# Designing a minibinder against an SRPBCC family protein

The target is an SRPBCC family protein from Bacteroidota.

Target sequence: MSKAIIFSDSRILKTTVENAYQKLIEPAEQVQWNSLYLEATIFPKGEIKNGSVMTGNFKGSGKAKVTFQNVQTNKEFTHYSKMKMFNFFNLGEFHHTYQVTDKGGQTEITQTVSFEPKSLGLLLKNVIANSFKKRLPESFNEFQKYVEELNS

Starting binder sequence: SLEDLLEEFVDAYFFGDKSSKASQKYILALLEKLIEELAEESSSDSDSDENEELAEFLEALAAGAKAQINQ

A model of the two together, with the target as the first chain:
């Protein structure tokens, strides 16, 4: 029964809910704006829904599988992943939830990470959480540039 | 400090270029330094049980890092 470590980041962007959501959820969009995404594919192909699996090559984490949960079109979705080091040492689990909300013709985007440490992850939990927490605003800086440049 | 090295290791592992041999070797060097610094702290009698568990993990992680480099 490890307690989850939760942290989040939010901002308001000059874009629509539909545009923000589509550019957050689609792996083909993610590789365009997110510098951590080197490659990403979805299985099954087509509409992303609960249980869809993204196979990606991420700059630091390497090859990984991410399962979609709580997919609600133009509202939210969650990336679920198991964390390991060197494909062996269990660190725990990540639930990374993205939410979009209409704010008077603009869109508030929110990302929330829930880290559930296990095994080695329990010993490193604060260090892992601090490292990832610092990266959340950086990813949204990249996303903001992507969506606001396209709207100009 | 040991916590500073742990933060640097975690950051390098998750956000460095994992395809780079230089990055892989840097991660191993960080793990080896962590093992040394933890051994020095253990000789001072502080937090020995928790340090012992972490030392076992660090040695295993270093073996994993060596295996990755040798692929």
């Amino acid at each position: 029964m490890s307690k989850a470590i939760i942290f989040s980041d939010s901002r308001i962007l000059k874009t629509t809910v539909e545009n923000a959501y589509q550019k957050l959820i689609e792996p083909a969009e993610q590789v365009q704006w997110n510098s951590l995404y080197l490659e990403a594919t979805i299985f099954p192909k087509g509409e992303i829904k609960n249980g869809s699996v993204m196979t990606g090559n991420f700059k630091g984490s390497g090859k990984a599988k991410v399962t979609f949960q709580n997919v609600q079109t133009n509202k939210e979705f969650t990336h679920y992943s198991k964390m390991k080091m060197f494909n062996f040492f269990n660190l725990g689990e990540f639930h990374h939830t993205y939410q979009v909300t209409d704010k008077g013709g603009q869109t508030e985007i929110t990302q929330t990470v829930s880290f559930e440490p296990k095994s080695l992850g329990l010993l490193l939990k604060n260090v892992i959480a601090n490292s990832f927490k610092k990266r959340l605003p950086e990813s949204f800086n990249e996303f903001q540039k992507y969506v606001e440049e396209l709207n100009s | 400090s040991l916590e500073d090295l742990l933060e640097e290791f975690v950051d390098a592992y998750f956000f460095g270029d994992k395809s780079s041999k230089a990055s892989q070797k840097y991660i191993l060097a960080l793990l080896e330094k962590l093992i040394e610094e933890l051994a020095e702290e253990s000789s001072s009698d502080s937090d020995s049980d928790e340090n012992e568990e972490l030392a076992e993990f660090l040695e295993a992680l270093a073996a994993g890092a060596k295996a990755q480099i040798n692929q």

Nothing here is measured in a lab: the structures and the effect of every edit are computed predictions.

## Helix 1 and the loop that follows it

What does F15Y do in the binder's first helix? Computed binding goes down sharply. F15 rests against the target's L36, S131, F132 and R135. Tyrosine keeps only L36 and R135, and the binder's neighboring F14 also loses touch with target F132. The edit adds just a hydroxyl, which suggests that this partly hydrophobic site has little tolerance for extra length or polarity. The starting design remains the baseline, the best design so far.

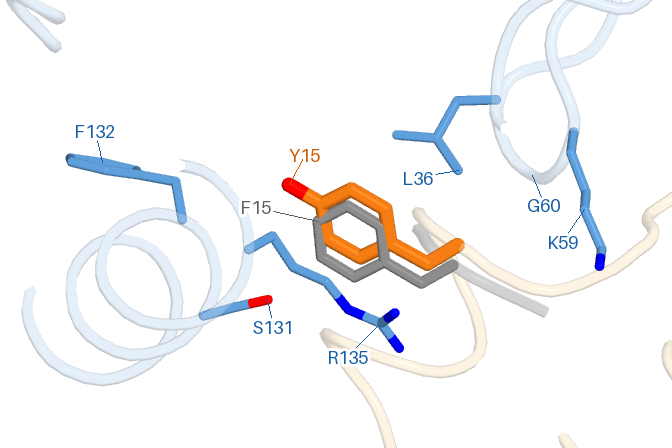
F15Y with target L36, S131, F132 and R135, showing the old side chain in gray, the new one in orange and target residues in blue. Dashes in these pictures mark polar contacts in a single prediction; the text counts only contacts that most of the models share.

How does the binder fare with K18H in the loop and L54I in helix 3? The pair is expected to reduce affinity greatly. In the baseline, K18 hydrogen-bonds to the backbone of target K59 and G60 and lies against G60 and S61, while L54 only grazes target L123 and L124. The variant cannot be placed reliably on the target, so its contacts are unknown and neither edit can be singled out. Both are dropped.

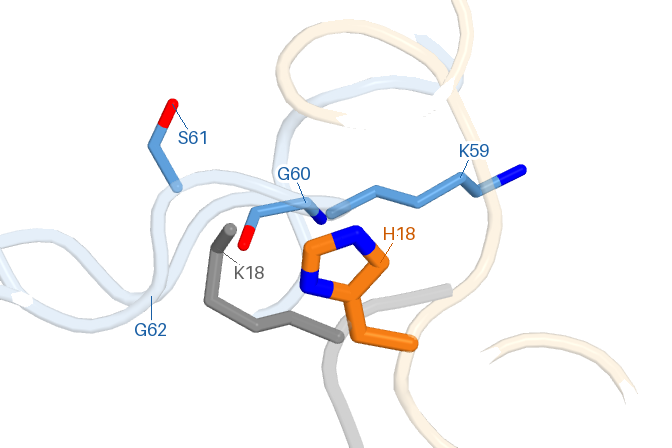
K18H beside target K59, G60, S61 and G62.

What happens with K18S at the same loop position? Computed binding goes up. Serine keeps the contact with target G60 and the hydrogen bond to its backbone, but loses the K59 hydrogen bond and the S61 contact. A small polar residue may sit more easily against this glycine-rich target loop, though the contacts themselves do not explain the gain. K18S joins the baseline.

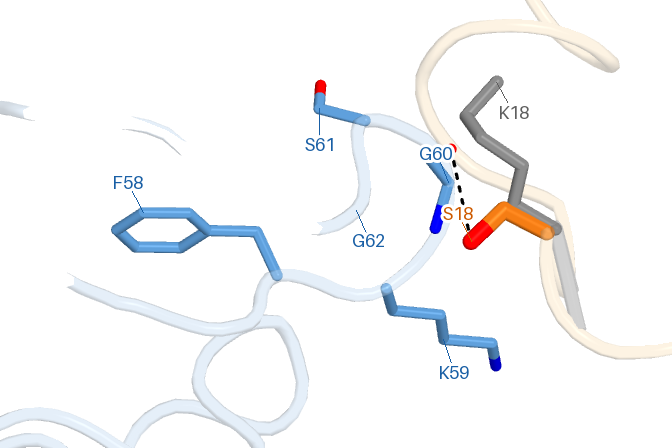
K18S and the target stretch from F58 to G62.

## Helix 3 and the aromatic residues of helix 1

Does reversing a charge in helix 3 with E53K matter? Computed binding stays about level. E53 leans on target L123, whereas lysine finds no lasting partner. Leucine offers neither residue a charge to pair with, and the lost contact appears to be worth little. The baseline keeps E53.

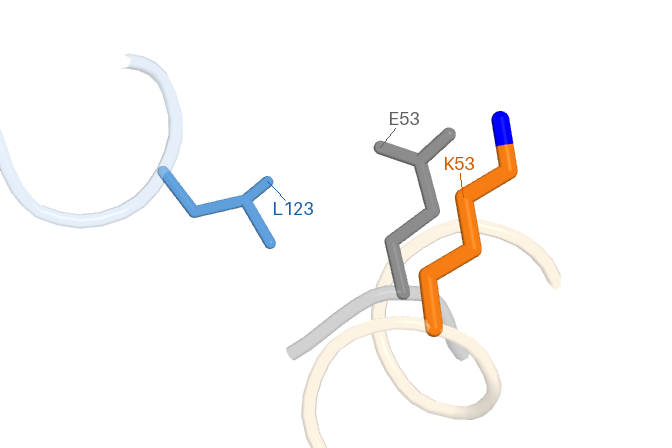
E53K near target L123.

What comes of making Y13L and F14Y together in helix 1? Computed binding falls steeply. Y13 covers target M85 and F86 and hydrogen-bonds to the F86 backbone, while F14 nestles among target M83, M85, L91 and F132. The variant has no dependable bound pose. Leucine removes a ring and its hydroxyl, and tyrosine brings a hydroxyl to very greasy surroundings. Either could be costly, but this round cannot separate them, and neither is kept.

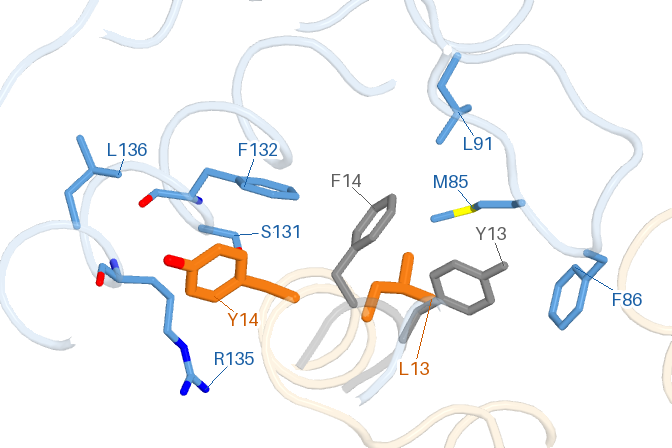
Y13L and F14Y overlaid on the baseline's pose, with target M85, F86, L91 and F132.

## The loop and helix 3

How do S18Q in the loop and Q68I near the end of helix 3 play out? A large reduction in affinity is expected. Q18 makes the same contacts with target G60 as serine does. I68, however, gives up glutamine's contact with target F86, and the binder's A65 and L61 lose F86 and M85, respectively. The visible losses lie along helix 3, hinting that it sits less snugly, though either edit could be responsible. The baseline is unchanged.

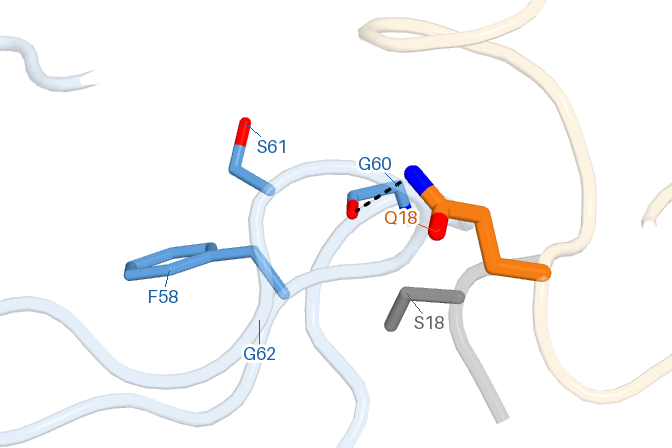
S18Q beside target F58, G60, S61 and G62.

What about G64L and Q68R, one turn apart in helix 3? Together they are expected to enhance affinity. G64, with no side chain, scarcely reaches target F86, but leucine lies against both F86 and F89. R68 preserves the F86 contact, and the binder's F57 regains a contact with target F89.

Leucine plausibly fills a gap beside these aromatic rings, and it also favors a helix more than glycine does. Arginine's long chain and flat tip can lie along a ring too, so the credit belongs to the pair. Both enter the baseline.

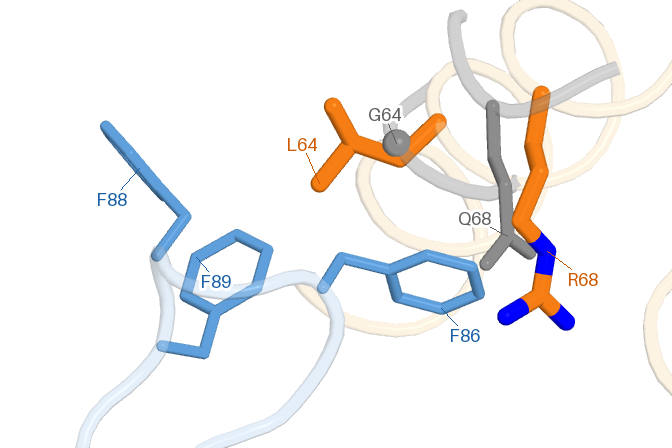
G64L and Q68R with target F86, F88 and F89.

Where do E53I and L64W, both in helix 3, take the design? Computed binding goes down a long way. I53 touches target L123 just as glutamate does, while W64 holds on to target F86 but loses F89. Tryptophan may be too bulky to settle where leucine fits, although isoleucine, with its weaker preference for helices, could contribute too. E53 and L64 stay.

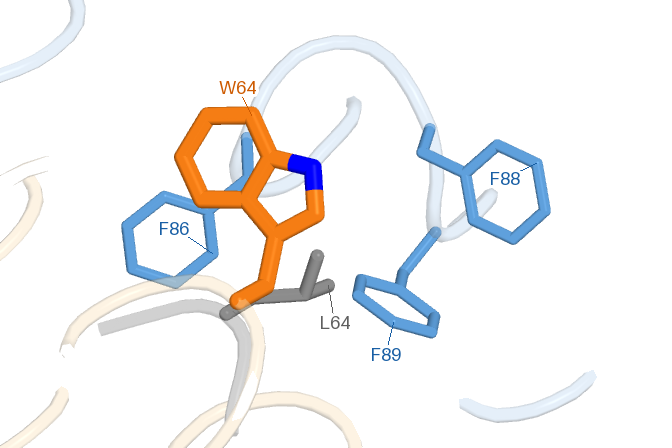
L64W with target F86, F88 and F89.

## Helix 2 and the face of helix 1

What is the effect of L38A in helix 2? Computed binding is essentially unchanged. Neither leucine nor alanine makes a lasting contact with the target here, so the smaller side chain takes nothing from the interface. The edit is not carried forward.

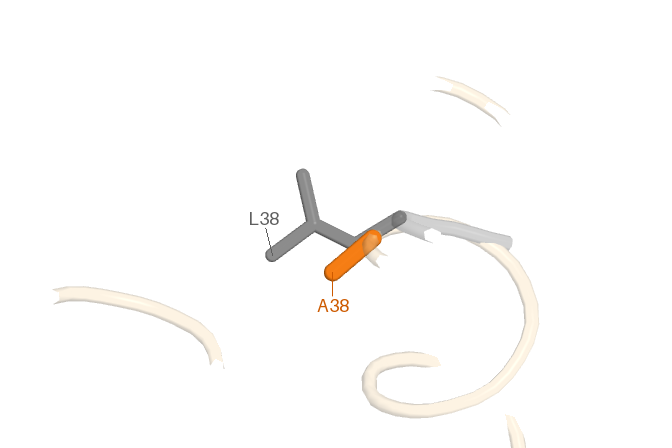
L38A, with no target residue close enough to be drawn.

How does helix 1 respond to F15D? The edit is expected to reduce affinity substantially. Aspartate forms a salt bridge with target R135 but abandons the ring's contacts with L36, S131 and F132. Meanwhile, the binder's D11 switches its salt bridge from target R135 to K134, and F14 loses target M85. One salt bridge to R135 thus replaces another, which apparently does not make up for the missing hydrophobic surface. F15 is retained.

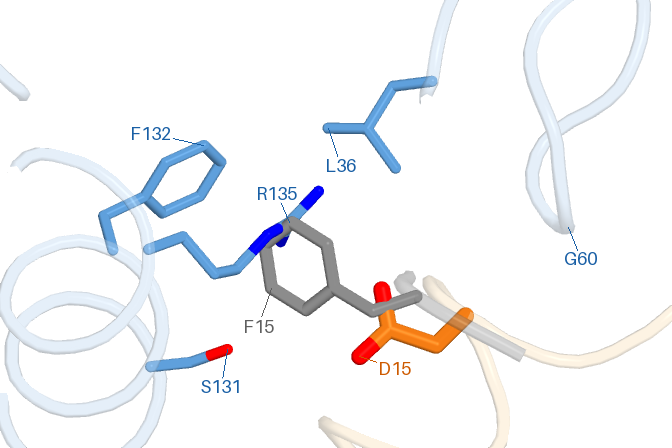
F15D among target L36, S131, F132 and R135.

Does lengthening an acidic side chain in helix 1 with D11E make a difference? Computed binding hardly moves. D11 hydrogen-bonds to target S131 and forms a salt bridge with R135, whereas glutamate only brushes S131 and K134. These polar links seem to add little on balance, perhaps because water competes for the same groups. The baseline keeps D11.

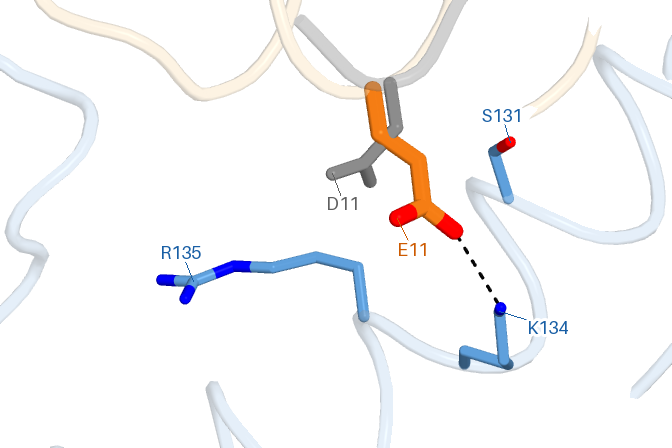
D11E near target S131, K134 and R135.

What follows from Y13T in helix 1? Computed binding drops heavily. Tyrosine spans target M85 and F86 and hydrogen-bonds to the F86 backbone, and with threonine the binder has no reliable placement. Threonine has a hydroxyl too, but is probably too short to make that bond or cover the same surface, and it is less suited to a helix. This single edit shows that the model is sensitive to position 13 by itself. Y13 stays.

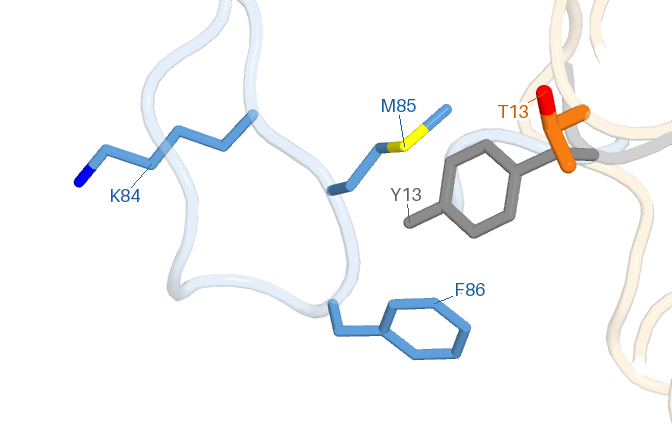
Y13T overlaid on the baseline's pose, with target K84, M85 and F86.

## Both contacting helices and the loop

What results from F15H in helix 1 combined with F57A in helix 3? The combination is expected to reduce affinity markedly. H15 hydrogen-bonds to target S131 and still touches R135, but loses L36 and F132. A57 only skims target F89, L120 and L123, all of which F57 presses against. Elsewhere, the binder's D11 loses its R135 salt bridge and L64 picks up target F88. The losses at position 15 resemble those with aspartate, but this round alone cannot apportion the cost. Neither edit is adopted.

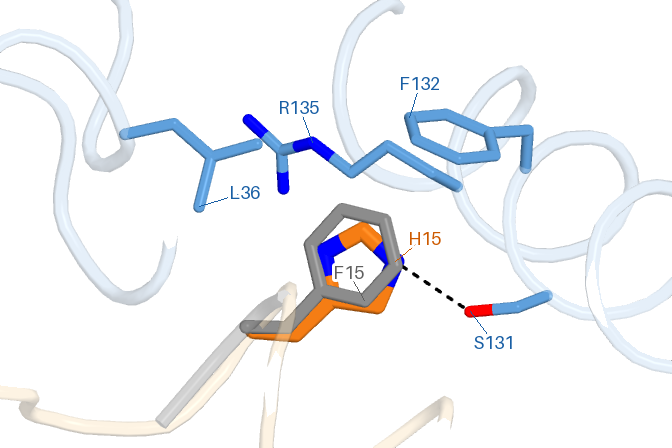
F15H with target L36, S131, F132 and R135.

How does D17E in the loop compare with the baseline? Computed binding is much the same. Both acidic residues make only glancing contact with target K59. The binder's D11 trades target R135 for K134 as its salt-bridge partner and L64 gains target F88, with no evident net benefit. D17 remains.

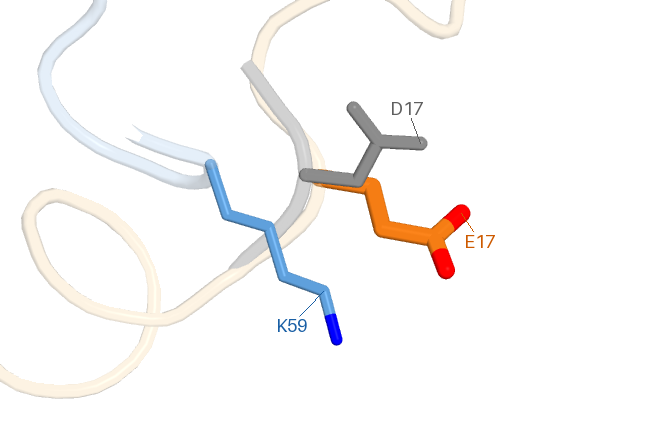
D17E near target K59.

What does E7F do early in helix 1? Computed binding goes up. In the baseline, E7 touches target V127 and forms a salt bridge with K134. Phenylalanine gives up that bridge but lies along the target helix, meeting V127, N130, S131 and K134, while the binder's F14 loses target M85. A broad ring can cover valine and the carbon-rich parts of polar side chains, and that appears to be worth more than the charge pair. E7F becomes part of the baseline.

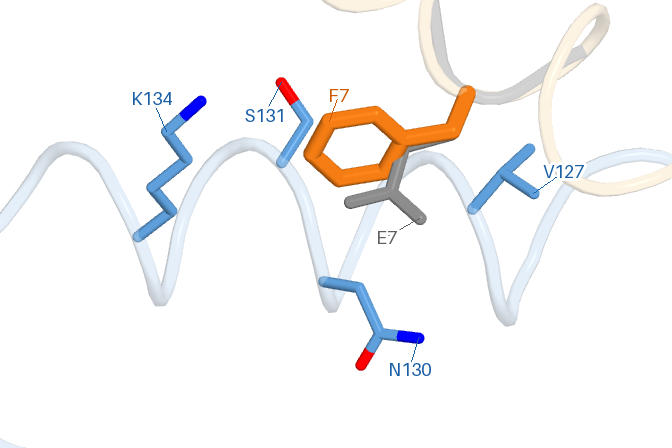
E7F against target V127, N130, S131 and K134.

What does F57A do on its own in helix 3? Computed binding holds roughly steady. The ring's contacts with target F89, L120 and L123 shrink to a light touch on F89 and L120, while the binder's L64 gains target F88. F57 seems dispensable here despite its contacts. That points to F15H as the likelier cause of the earlier pair's decline, although the baseline has since gained F7. F57 is kept.

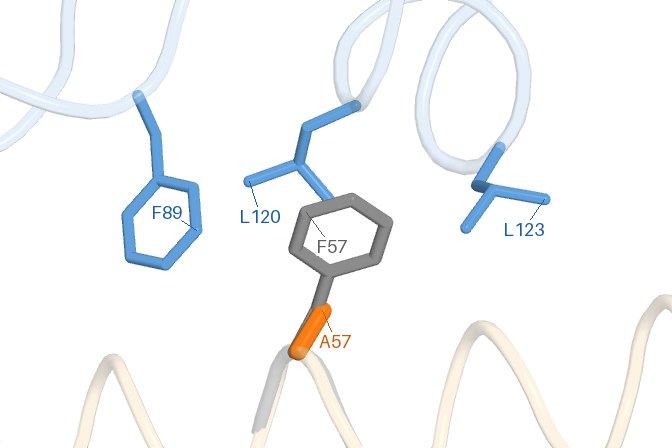
F57A with target F89, L120 and L123.

How is L61I received in helix 3? Expected affinity is about the same. Leucine reaches target M85, F86, F89 and L120, and isoleucine retains only the two phenylalanines. Hydrophobic contact with those rings may be enough at this position. The baseline stays with L61.

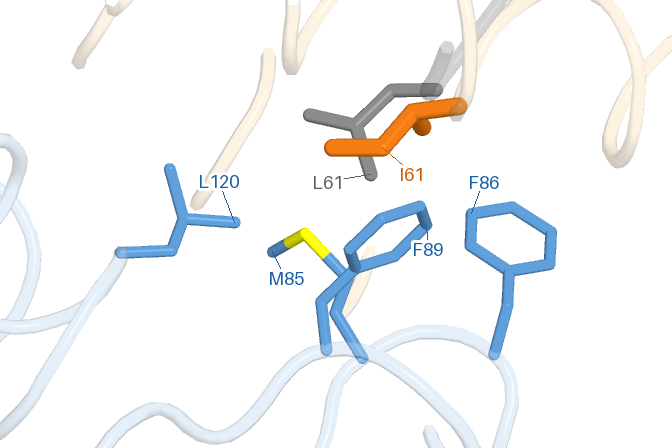
L61I among target M85, F86, F89 and L120.

What happens when F15L in helix 1 is paired with F57E in helix 3? Computed binding goes down severely. No trustworthy pose emerges to show what replaces the contacts of the two rings. Leucine may cover the site at target L36 and F132 less fully, and glutamate brings a charge toward the hydrophobic target residues F89, L120 and L123. Either or both could explain the result, and both edits are discarded.

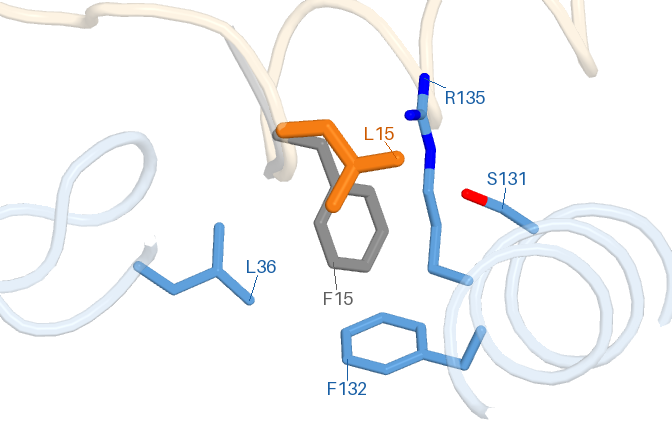
F15L overlaid on the baseline's pose, with target L36, S131, F132 and R135.

## What this target wants from a binder

The best design overall carries E7F, K18S, G64L and Q68R. Its computed binding is far above that of the starting design, and its interface is predicted with confidence.

Final binder sequence: SLEDLLFEFVDAYFFGDSSSKASQKYILALLEKLIEELAEESSSDSDSDENEELAEFLEALAALAKARINQ

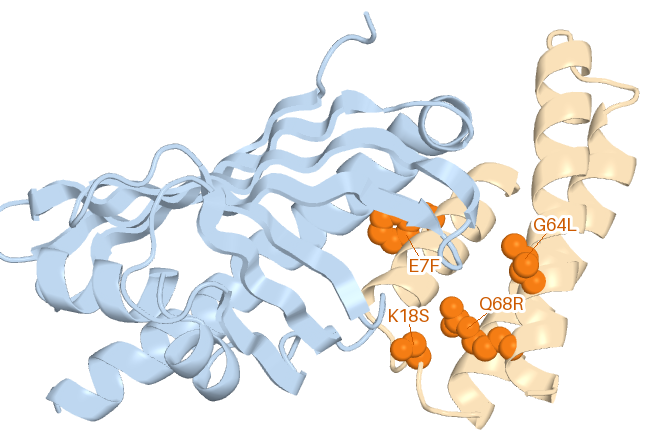
The whole final complex, with the target in pale blue, the binder in pale orange and the side chains that differ from the start as orange spheres.

The predictions favor an aromatic face on the binder's helix 1. F7 covers the target helix from V127 to K134, Y13 combines packing on target M85 and F86 with a hydrogen bond to the F86 backbone, and F15 fits against target L36, F132 and R135. Between them, F14 occupies a hydrophobic site at target M83, L91 and F132, though it is never edited alone.

In the binder's loop, the predictions prefer a small serine to lysine at position 18, next to target G60. On helix 3, they favor medium-sized hydrophobic residues facing target F86 and F89: leucine or isoleucine at 61, and leucine at 64 together with arginine at 68. Binder positions 11, 17, 38, 53 and 57 each tolerate the single edit tried, and the salt bridges examined seem to matter less than well-fitted packing.

The clearest things to avoid are tyrosine or aspartate at binder position 15 and threonine at 13, each of which sharply lowers computed binding by itself. Histidine or leucine at 15, tyrosine at 14, histidine or glutamine at 18, glutamate at 57, tryptophan at 64 and isoleucine at 68 also call for caution, though the evidence against them comes only from paired edits.